# Side chains at the interface of a minibinder and a CopG-family protein

The target is a CopG-family ribbon-helix-helix protein from Methanosarcina. Its binding site is a largely helical surface, with hydrophobic side chains bordered by charged residues and a loop.

Target sequence: MKERFSITLDSDLLDWIESLIKEKVFSSRVHAVEFCVAQIKNIGIENIMLMRWGKNEIEPVFLSKNEIQTINRVSKKLNVDKDEALKILIYRGLEEISKDSQGSEKEPENKENKSRKVILD

Starting minibinder, 67 residues with two helices: NSNGPFTPQEVRAAREAIANAADMLRRRYIRRNGITSEEEIAEARAFFARLRDAAYAALDEIVEAAQ

The two are predicted to dock like this:
Amino acid sequence: MKERFSITLDSDLLDWIESLIKEKVFSSRVHAVEFCVAQIKNIGIENIMLMRWGKNEIEPVFLSKNEIQTINRVSKKLNVDKDEALKILIYRGLEEISKDSQGSEKEPENKENKSRKVILD
Amino acid sequence: NSNGPFTPQEVRAAREAIANAADMLRRRYIRRNGITSEEEIAEARAFFARLRDAAYAALDEIVEAAQ
Repeated sequence: MKERFSITLDSDLLDWIESLIKEKVFSSRVHAVEFCVAQIKNIGIENIMLMRWGKNEIEPVFLSKNEIQTINRVSKKLNVDKDEALKILIYRGLEEISKDSQGSEKEPENKENKSRKVILD
Repeated sequence: NSNGPFTPQEVRAAREAIANAADMLRRRYIRRNGITSEEEIAEARAFFARLRDAAYAALDEIVEAAQ
């Protein structure tokens, strides 16, 4: 039984999915998303934390078992999901830089990707 | 002992994960923005090194709290 929820995706990702539907690689947005999620589930969420951050480069940085164990301990101390600890540490670093700097506020996300919300059945 | 103090080995592993994440973000930033000039590349390296070091400080707070 499928459950429904809504997500917001980067428009670049949505455009890519739509093009693959037009080329008949996927039959629907749901088919495309389920296929991609299943691939990530097969790889293992712990092994793709840096892959998620670098997906446009297709240059994943896999964590060692020791690094995964430690990041999982950090997530427990932060009371967050295990896949969010590294992201939260980076965001805290960004917050600190934003407080300190004048000339260092050229943040990479200033040329941001645009997102569209997609309702998945 | 997942609730005890972090060992030095664990702290090093977490710092390496942070450094790898900051390096990936730097490379993505350079690629997405088409940066090719040596000045802009050096600026990106400096920014993401500062980000890495700030994230190290956030980790240090967590490690200290686990003492």

All structures and binding effects described here are computed rather than measured. Substitutions are always in the binder, and residues in three-letter form belong to the target unless marked otherwise.

## 1. Positions 2, 4 and 32

The first variant changes serine 2 to tryptophan, glycine 4 to tyrosine and arginine 32 to tyrosine. The serine and glycine make backbone hydrogen bonds to Arg73, while the arginine grazes Asn56. It scores below the start. No reliable pose emerges, but bulky rings may disturb the binder loop beside Arg73.

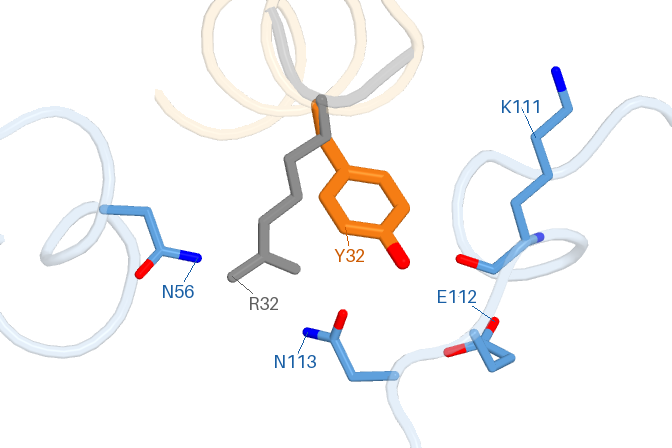
Arginine 32 (gray) to tyrosine (orange), overlaid on the earlier pose, with target Asn56, Lys111 and Glu112 (blue). Each close-up shows one of several predicted models, with close polar atoms joined by dashes; the text follows the consensus of the predictions, so the two can differ.

## 2. Positions 2, 4 and 6

Serine 2 to threonine and glycine 4 to serine accompany phenylalanine 6 to valine, which removes a ring lying against Thr70, Arg73, Val74 and Lys77. The set is predicted to be damaging, so the start stands. Its pose is uncertain, though valine probably covers less of that surface.

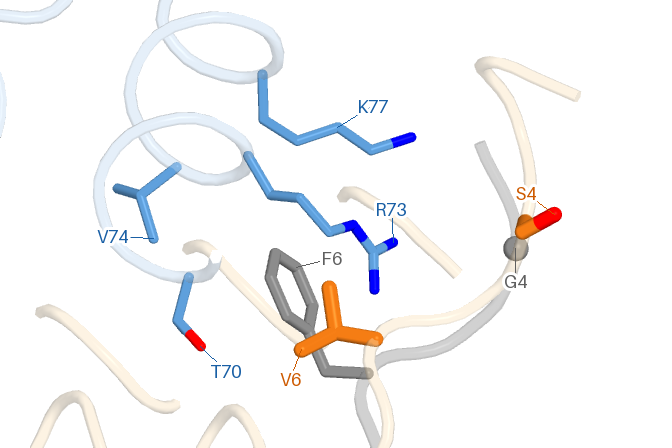
Phenylalanine 6 to valine and glycine 4 to serine, overlaid on the earlier pose, with Thr70, Arg73, Val74 and Lys77.

## 3. Positions 13 and 16

Alanine 13 to asparagine and glutamate 16 to serine replace two residues touching Glu67. The modelled interface improves greatly, and both are kept. The asparagine meets Asn66 and Glu67 and hydrogen-bonds to Thr70, while the serine hydrogen-bonds to Glu67. Trading charge repulsion for polar pairing likely helps, though neither substitution is tested alone.

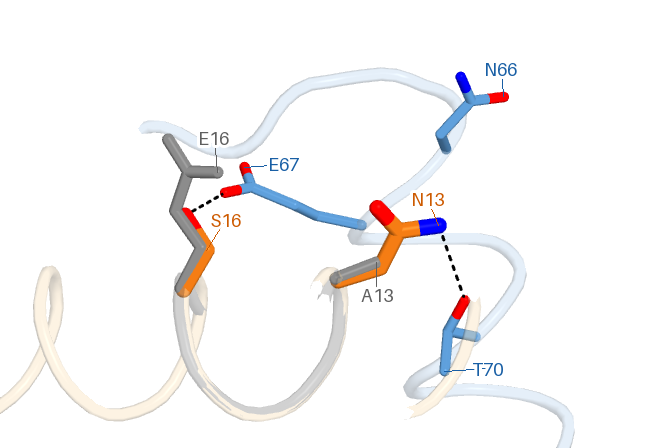
Alanine 13 to asparagine and glutamate 16 to serine, with Asn66, Glu67 and Thr70, the old binder overlaid on the new pose.

## 4. Positions 14 and 62

Alanine 14 to glycine trims a residue brushing Thr70 and Ile71, and isoleucine 62 to valine trims one against Val74 and Leu78. This is computed to be favorable, and both carry forward. The valine touches Lys77 and Leu78, and the pose shifts: binder Glu10 gains a backbone hydrogen bond to Thr70, while binder Leu25 leaves Trp53. Smaller residues may let the helices settle differently.

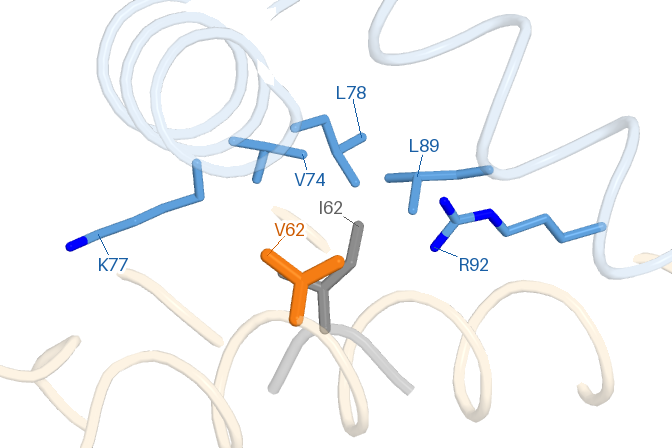
Isoleucine 62 to valine, with Val74, Lys77 and Leu78.

## 5. Positions 47 and 51

Phenylalanine 47 to tyrosine alters a contact with Glu112, and leucine 51 to histidine alters one with Ile90, Gly93, Leu94 and Ile97. The variant scores far below the best design so far. The tyrosine makes only glancing contacts. Histidine finds backbone hydrogen bonds at Ile90 and Leu94, but these may not repay burying a polar ring.

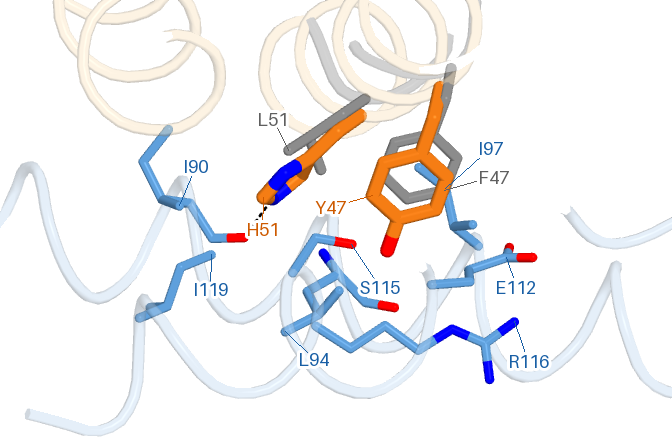
Leucine 51 to histidine and phenylalanine 47 to tyrosine, with Ile90, Leu94, Ile97 and Glu112.

## 6. Positions 16 and 51

Serine 16 to aspartate replaces a hydrogen-bond partner of Glu67, and leucine 51 to phenylalanine enlarges the residue over Gly93. Predicted binding is much worse, with no dependable pose. Renewed repulsion from Glu67 and crowding by the ring are both plausible.

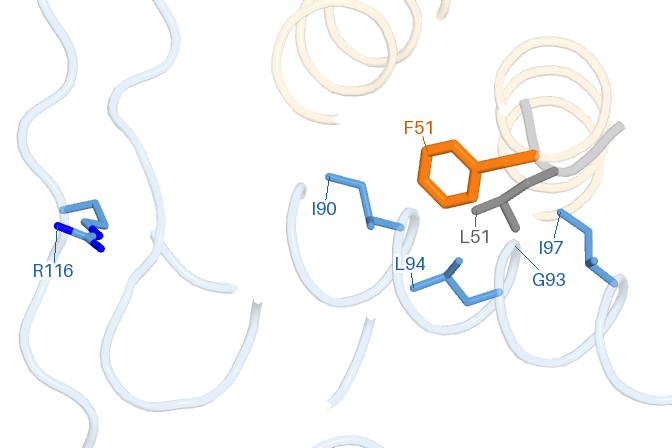
Leucine 51 to phenylalanine, with Ile90, Gly93, Leu94 and Ile97.

## 7. Positions 28 and 54

Next come arginine 28 to methionine and alanine 54 to aspartate. The arginine hydrogen-bonds to the Ile119 backbone, and the alanine rests on Gly93. The modelled interface deteriorates sharply. Methionine loses that bond and only skims Glu59, while aspartate meets Gly93 and Glu96, whose like charge probably repels it.

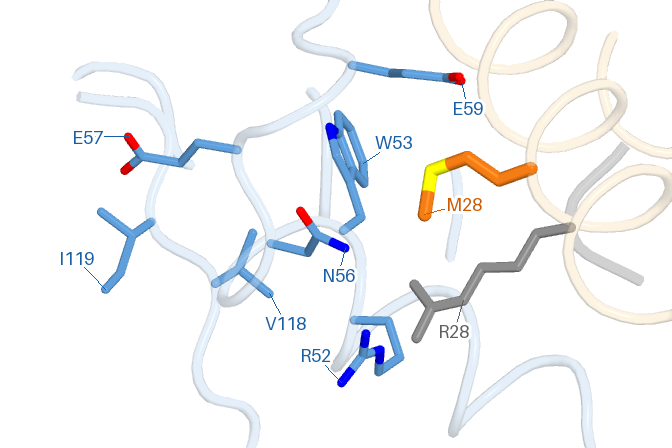
Arginine 28 to methionine, with Trp53, Glu59 and Ile119.

## 8. Positions 2 and 66

Serine 2 to proline changes a backbone partner of Arg73, and alanine 66 to serine changes a neighbor of Lys77. The pair is predicted to be tolerated, making little difference, and is not kept. Proline loses the hydrogen bond while the new serine still touches Lys77, suggesting that the binder's ends allow some latitude.

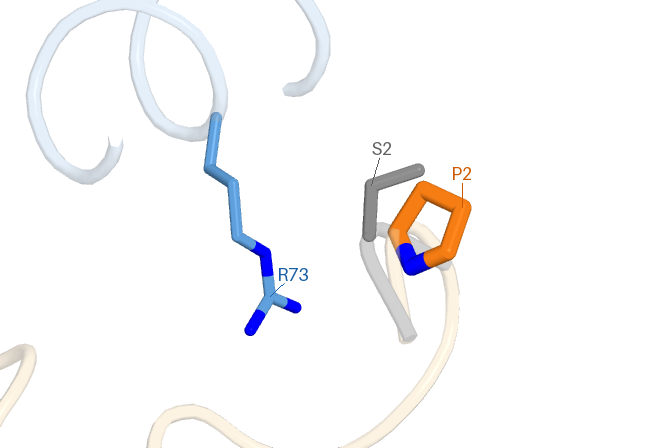
Serine 2 to proline, with Arg73, the old binder overlaid on the new pose.

## 9. Positions 20, 55 and 59

This variant combines asparagine 20 to lysine, alanine 55 to serine and leucine 59 to methionine. The old residues respectively hydrogen-bond to Glu67, touch Ile90 and touch Leu89. It is predicted to bind better and becomes the best design so far.

Lysine lies along Leu63, forms a salt bridge with Glu67 and hydrogen-bonds to the Phe62 backbone. Serine adds a bond to the Leu89 backbone, and methionine reaches Val74. The added polar pairing may explain the gain, but the credit belongs to the set.

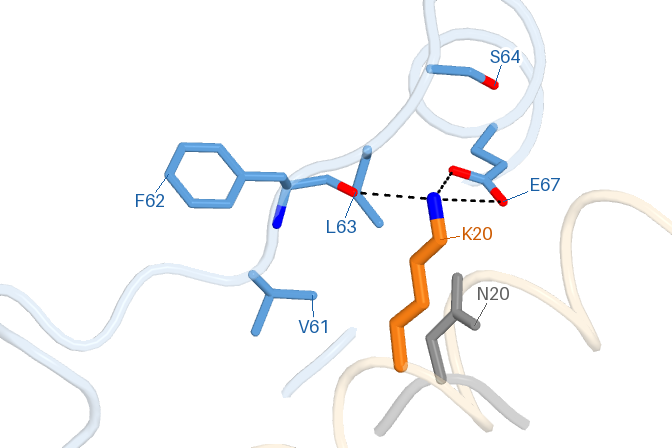
Asparagine 20 to lysine, with Phe62, Leu63 and Glu67.

## 10. Positions 6 and 54

Phenylalanine 6 to asparagine removes the ring spanning Thr70 to Lys77, and alanine 54 to histidine enlarges a residue on Gly93 and Ile97. The result is computed to be unfavorable. Histidine gains a hydrogen bond to Asp100, but asparagine makes no lasting contact and binder Gly4 loses its bond to Arg73. The loosened loop likely outweighs the new bond.

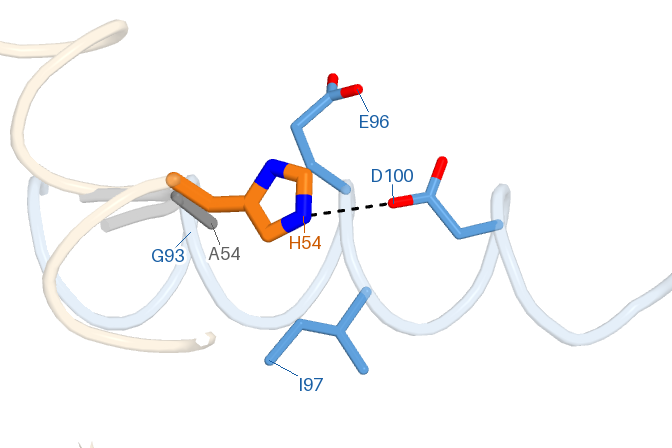
Alanine 54 to histidine, with Gly93, Glu96, Ile97 and Asp100.

## 11. Positions 48 and 58

Phenylalanine 48 to valine shrinks a residue on Ile119, while alanine 58 to tryptophan expands one on Leu89 and Arg92. The variant scores below the best design so far. Tryptophan hydrogen-bonds to the Arg92 backbone but leaves Leu89, and valine has no stable partner. Lost hydrophobic packing is a likely cause.

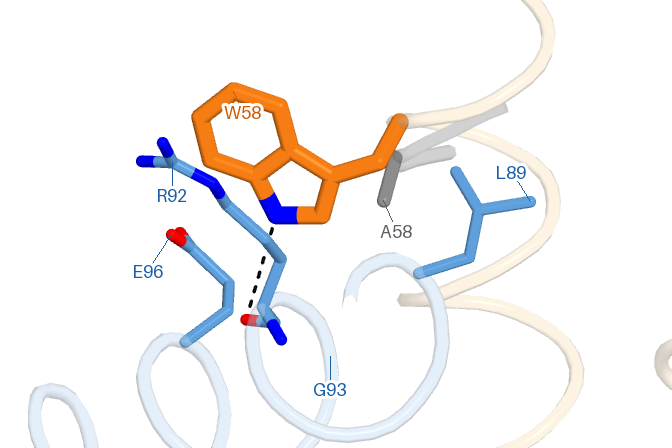
Alanine 58 to tryptophan, with Leu89 and Arg92.

## 12. Positions 17, 28 and 50

Here the substitutions are alanine 17 to arginine, arginine 28 to lysine and arginine 50 to histidine. The alanine sits against Leu63 and Ile71, binder Arg28 now grazes Trp53 and Glu57, and binder Arg50 touches Ile97 and pairs with Glu112. The set is predicted to be severely damaging. Without a trustworthy pose, crowding at position 17 and a lost salt bridge remain conjectures.

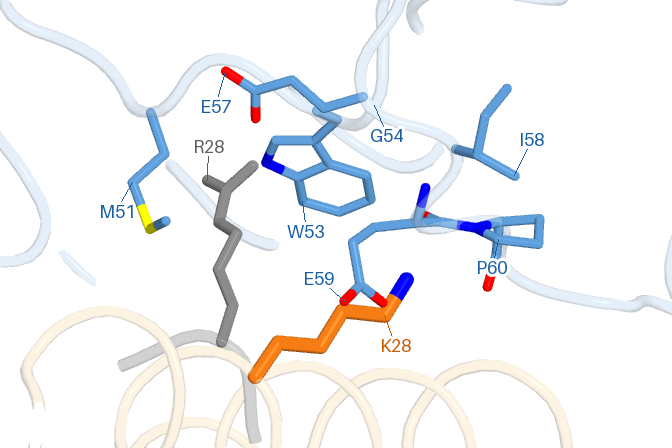
Arginine 28 to lysine, overlaid on the earlier pose, with Trp53, Glu57 and Glu59.

## 13. Positions 18 and 48

Isoleucine 18 to serine and phenylalanine 48 to tyrosine change residues touching Leu89 and Ile119, respectively. The modelled interface deteriorates. Both new side chains only brush those partners, suggesting that these nonpolar spots are poorly served by hydroxyl-bearing replacements.

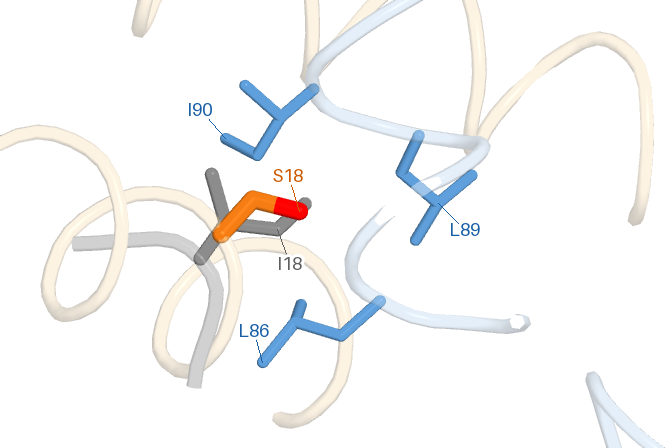
Isoleucine 18 to serine, with Leu86, Leu89 and Ile90.

## 14. Positions 17, 39 and 47

Alanine 17 to lysine joins glutamate 39 to methionine and phenylalanine 47 to tyrosine. The alanine contacts Leu63 and Ile71, the glutamate has no regular partner, and the phenylalanine lies on Glu112, Ser115 and Arg116. The variant is predicted to bind far worse and cannot be placed reliably. As in variant 12, a long cation may not fit at position 17, although the tyrosine also appeared in the unfavorable variant 5.

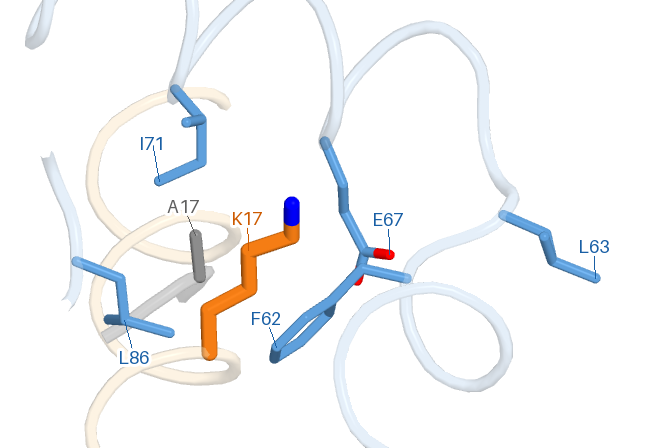
Alanine 17 to lysine, with Leu63, Glu67 and Ile71.

## 15. Positions 29 and 62

Tyrosine 29 to methionine removes a ring on Ser115 and Val118, and valine 62 to alanine shortens a residue on Lys77 and Leu78. Together they are computed to be unfavorable. Methionine holds no consistent contact and alanine retains only Leu78, so reduced packing probably accounts for the drop.

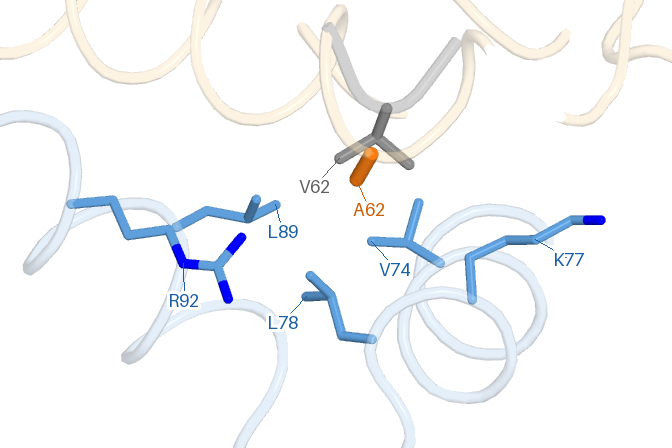
Valine 62 to alanine, with Lys77 and Leu78.

## 16. Positions 32 and 51

Arginine 32 to methionine replaces a salt-bridge partner of Glu57, and leucine 51 to phenylalanine revisits the patch of Ile90, Gly93, Leu94 and Ile97. The variant scores far below the best design so far. Methionine disengages, and although phenylalanine keeps the leucine's neighbors, binder Arg50 leaves Ile97. The missing charge pair, an ill-fitting ring or both could be responsible.

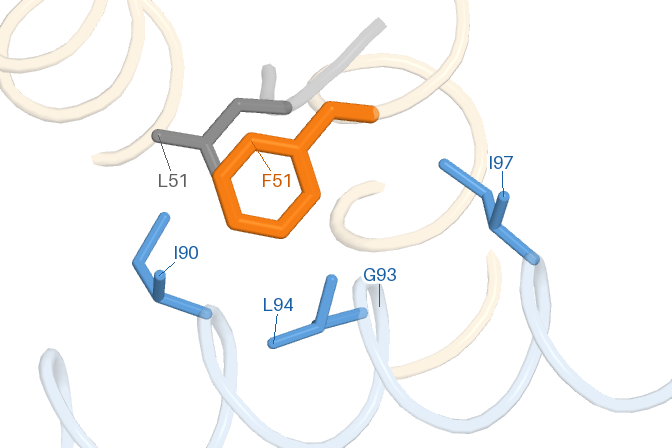
Leucine 51 to phenylalanine, with Ile90, Gly93, Leu94 and Ile97.

## 17. Positions 10 and 20

Glutamate 10 to tyrosine and lysine 20 to arginine change the salt-bridge partners of Arg73 and Glu67, respectively. The pair is predicted to be strongly damaging. Tyrosine lies against Gln69, Thr70 and Arg73 but offers no charge. Arginine keeps its bridge yet loses Phe62 and Leu63. Either loss may matter.

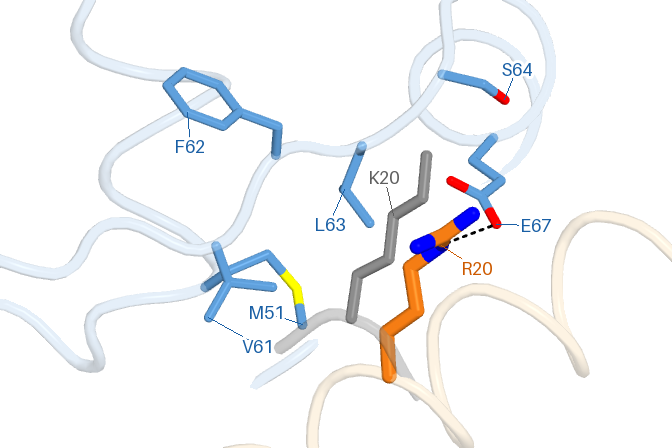
Lysine 20 to arginine, with Phe62, Leu63 and Glu67.

## The resulting design

Variant 9 is the overall best. It includes the substitutions of variants 3 and 4, scores far above the start and has a confidently predicted interface.

Final sequence: NSNGPFTPQEVRNGRSAIAKAADMLRRRYIRRNGITSEEEIAEARAFFARLRDASYAAMDEVVEAAQ

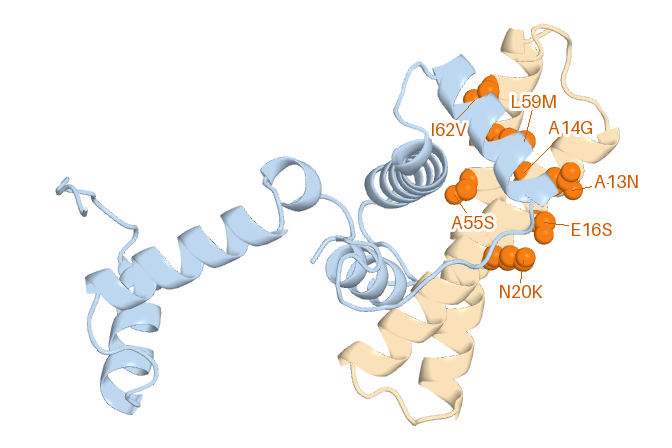
The final complex, with the target pale blue, the binder pale orange and side chains differing from the start as orange spheres.

## What this target wants

Because substitutions came in groups, preferences at single positions are inferences. Around Glu67, the predictions favor hydrogen-bond donors and a positive charge: binder Asn13, Ser16 and Lys20. Around Arg73, they favor binder Gly4, an aromatic Phe6 and an acidic Glu10.

The hydrophobic center appears to suit aliphatic binder residues (Ile18, Leu51, Met59 and Val62), with small ones at 14, 17, 54, 55 and 58. Binder Tyr29, Phe47 and Phe48 cover the target's C-terminal helix, while binder Arg32 and Arg50 pair with outlying glutamates.

The predictions argue against acids facing Glu67 or Glu96, long cations at binder position 17, rings at 51, and giving up the hydrophobic contacts at 6, 18 and 48.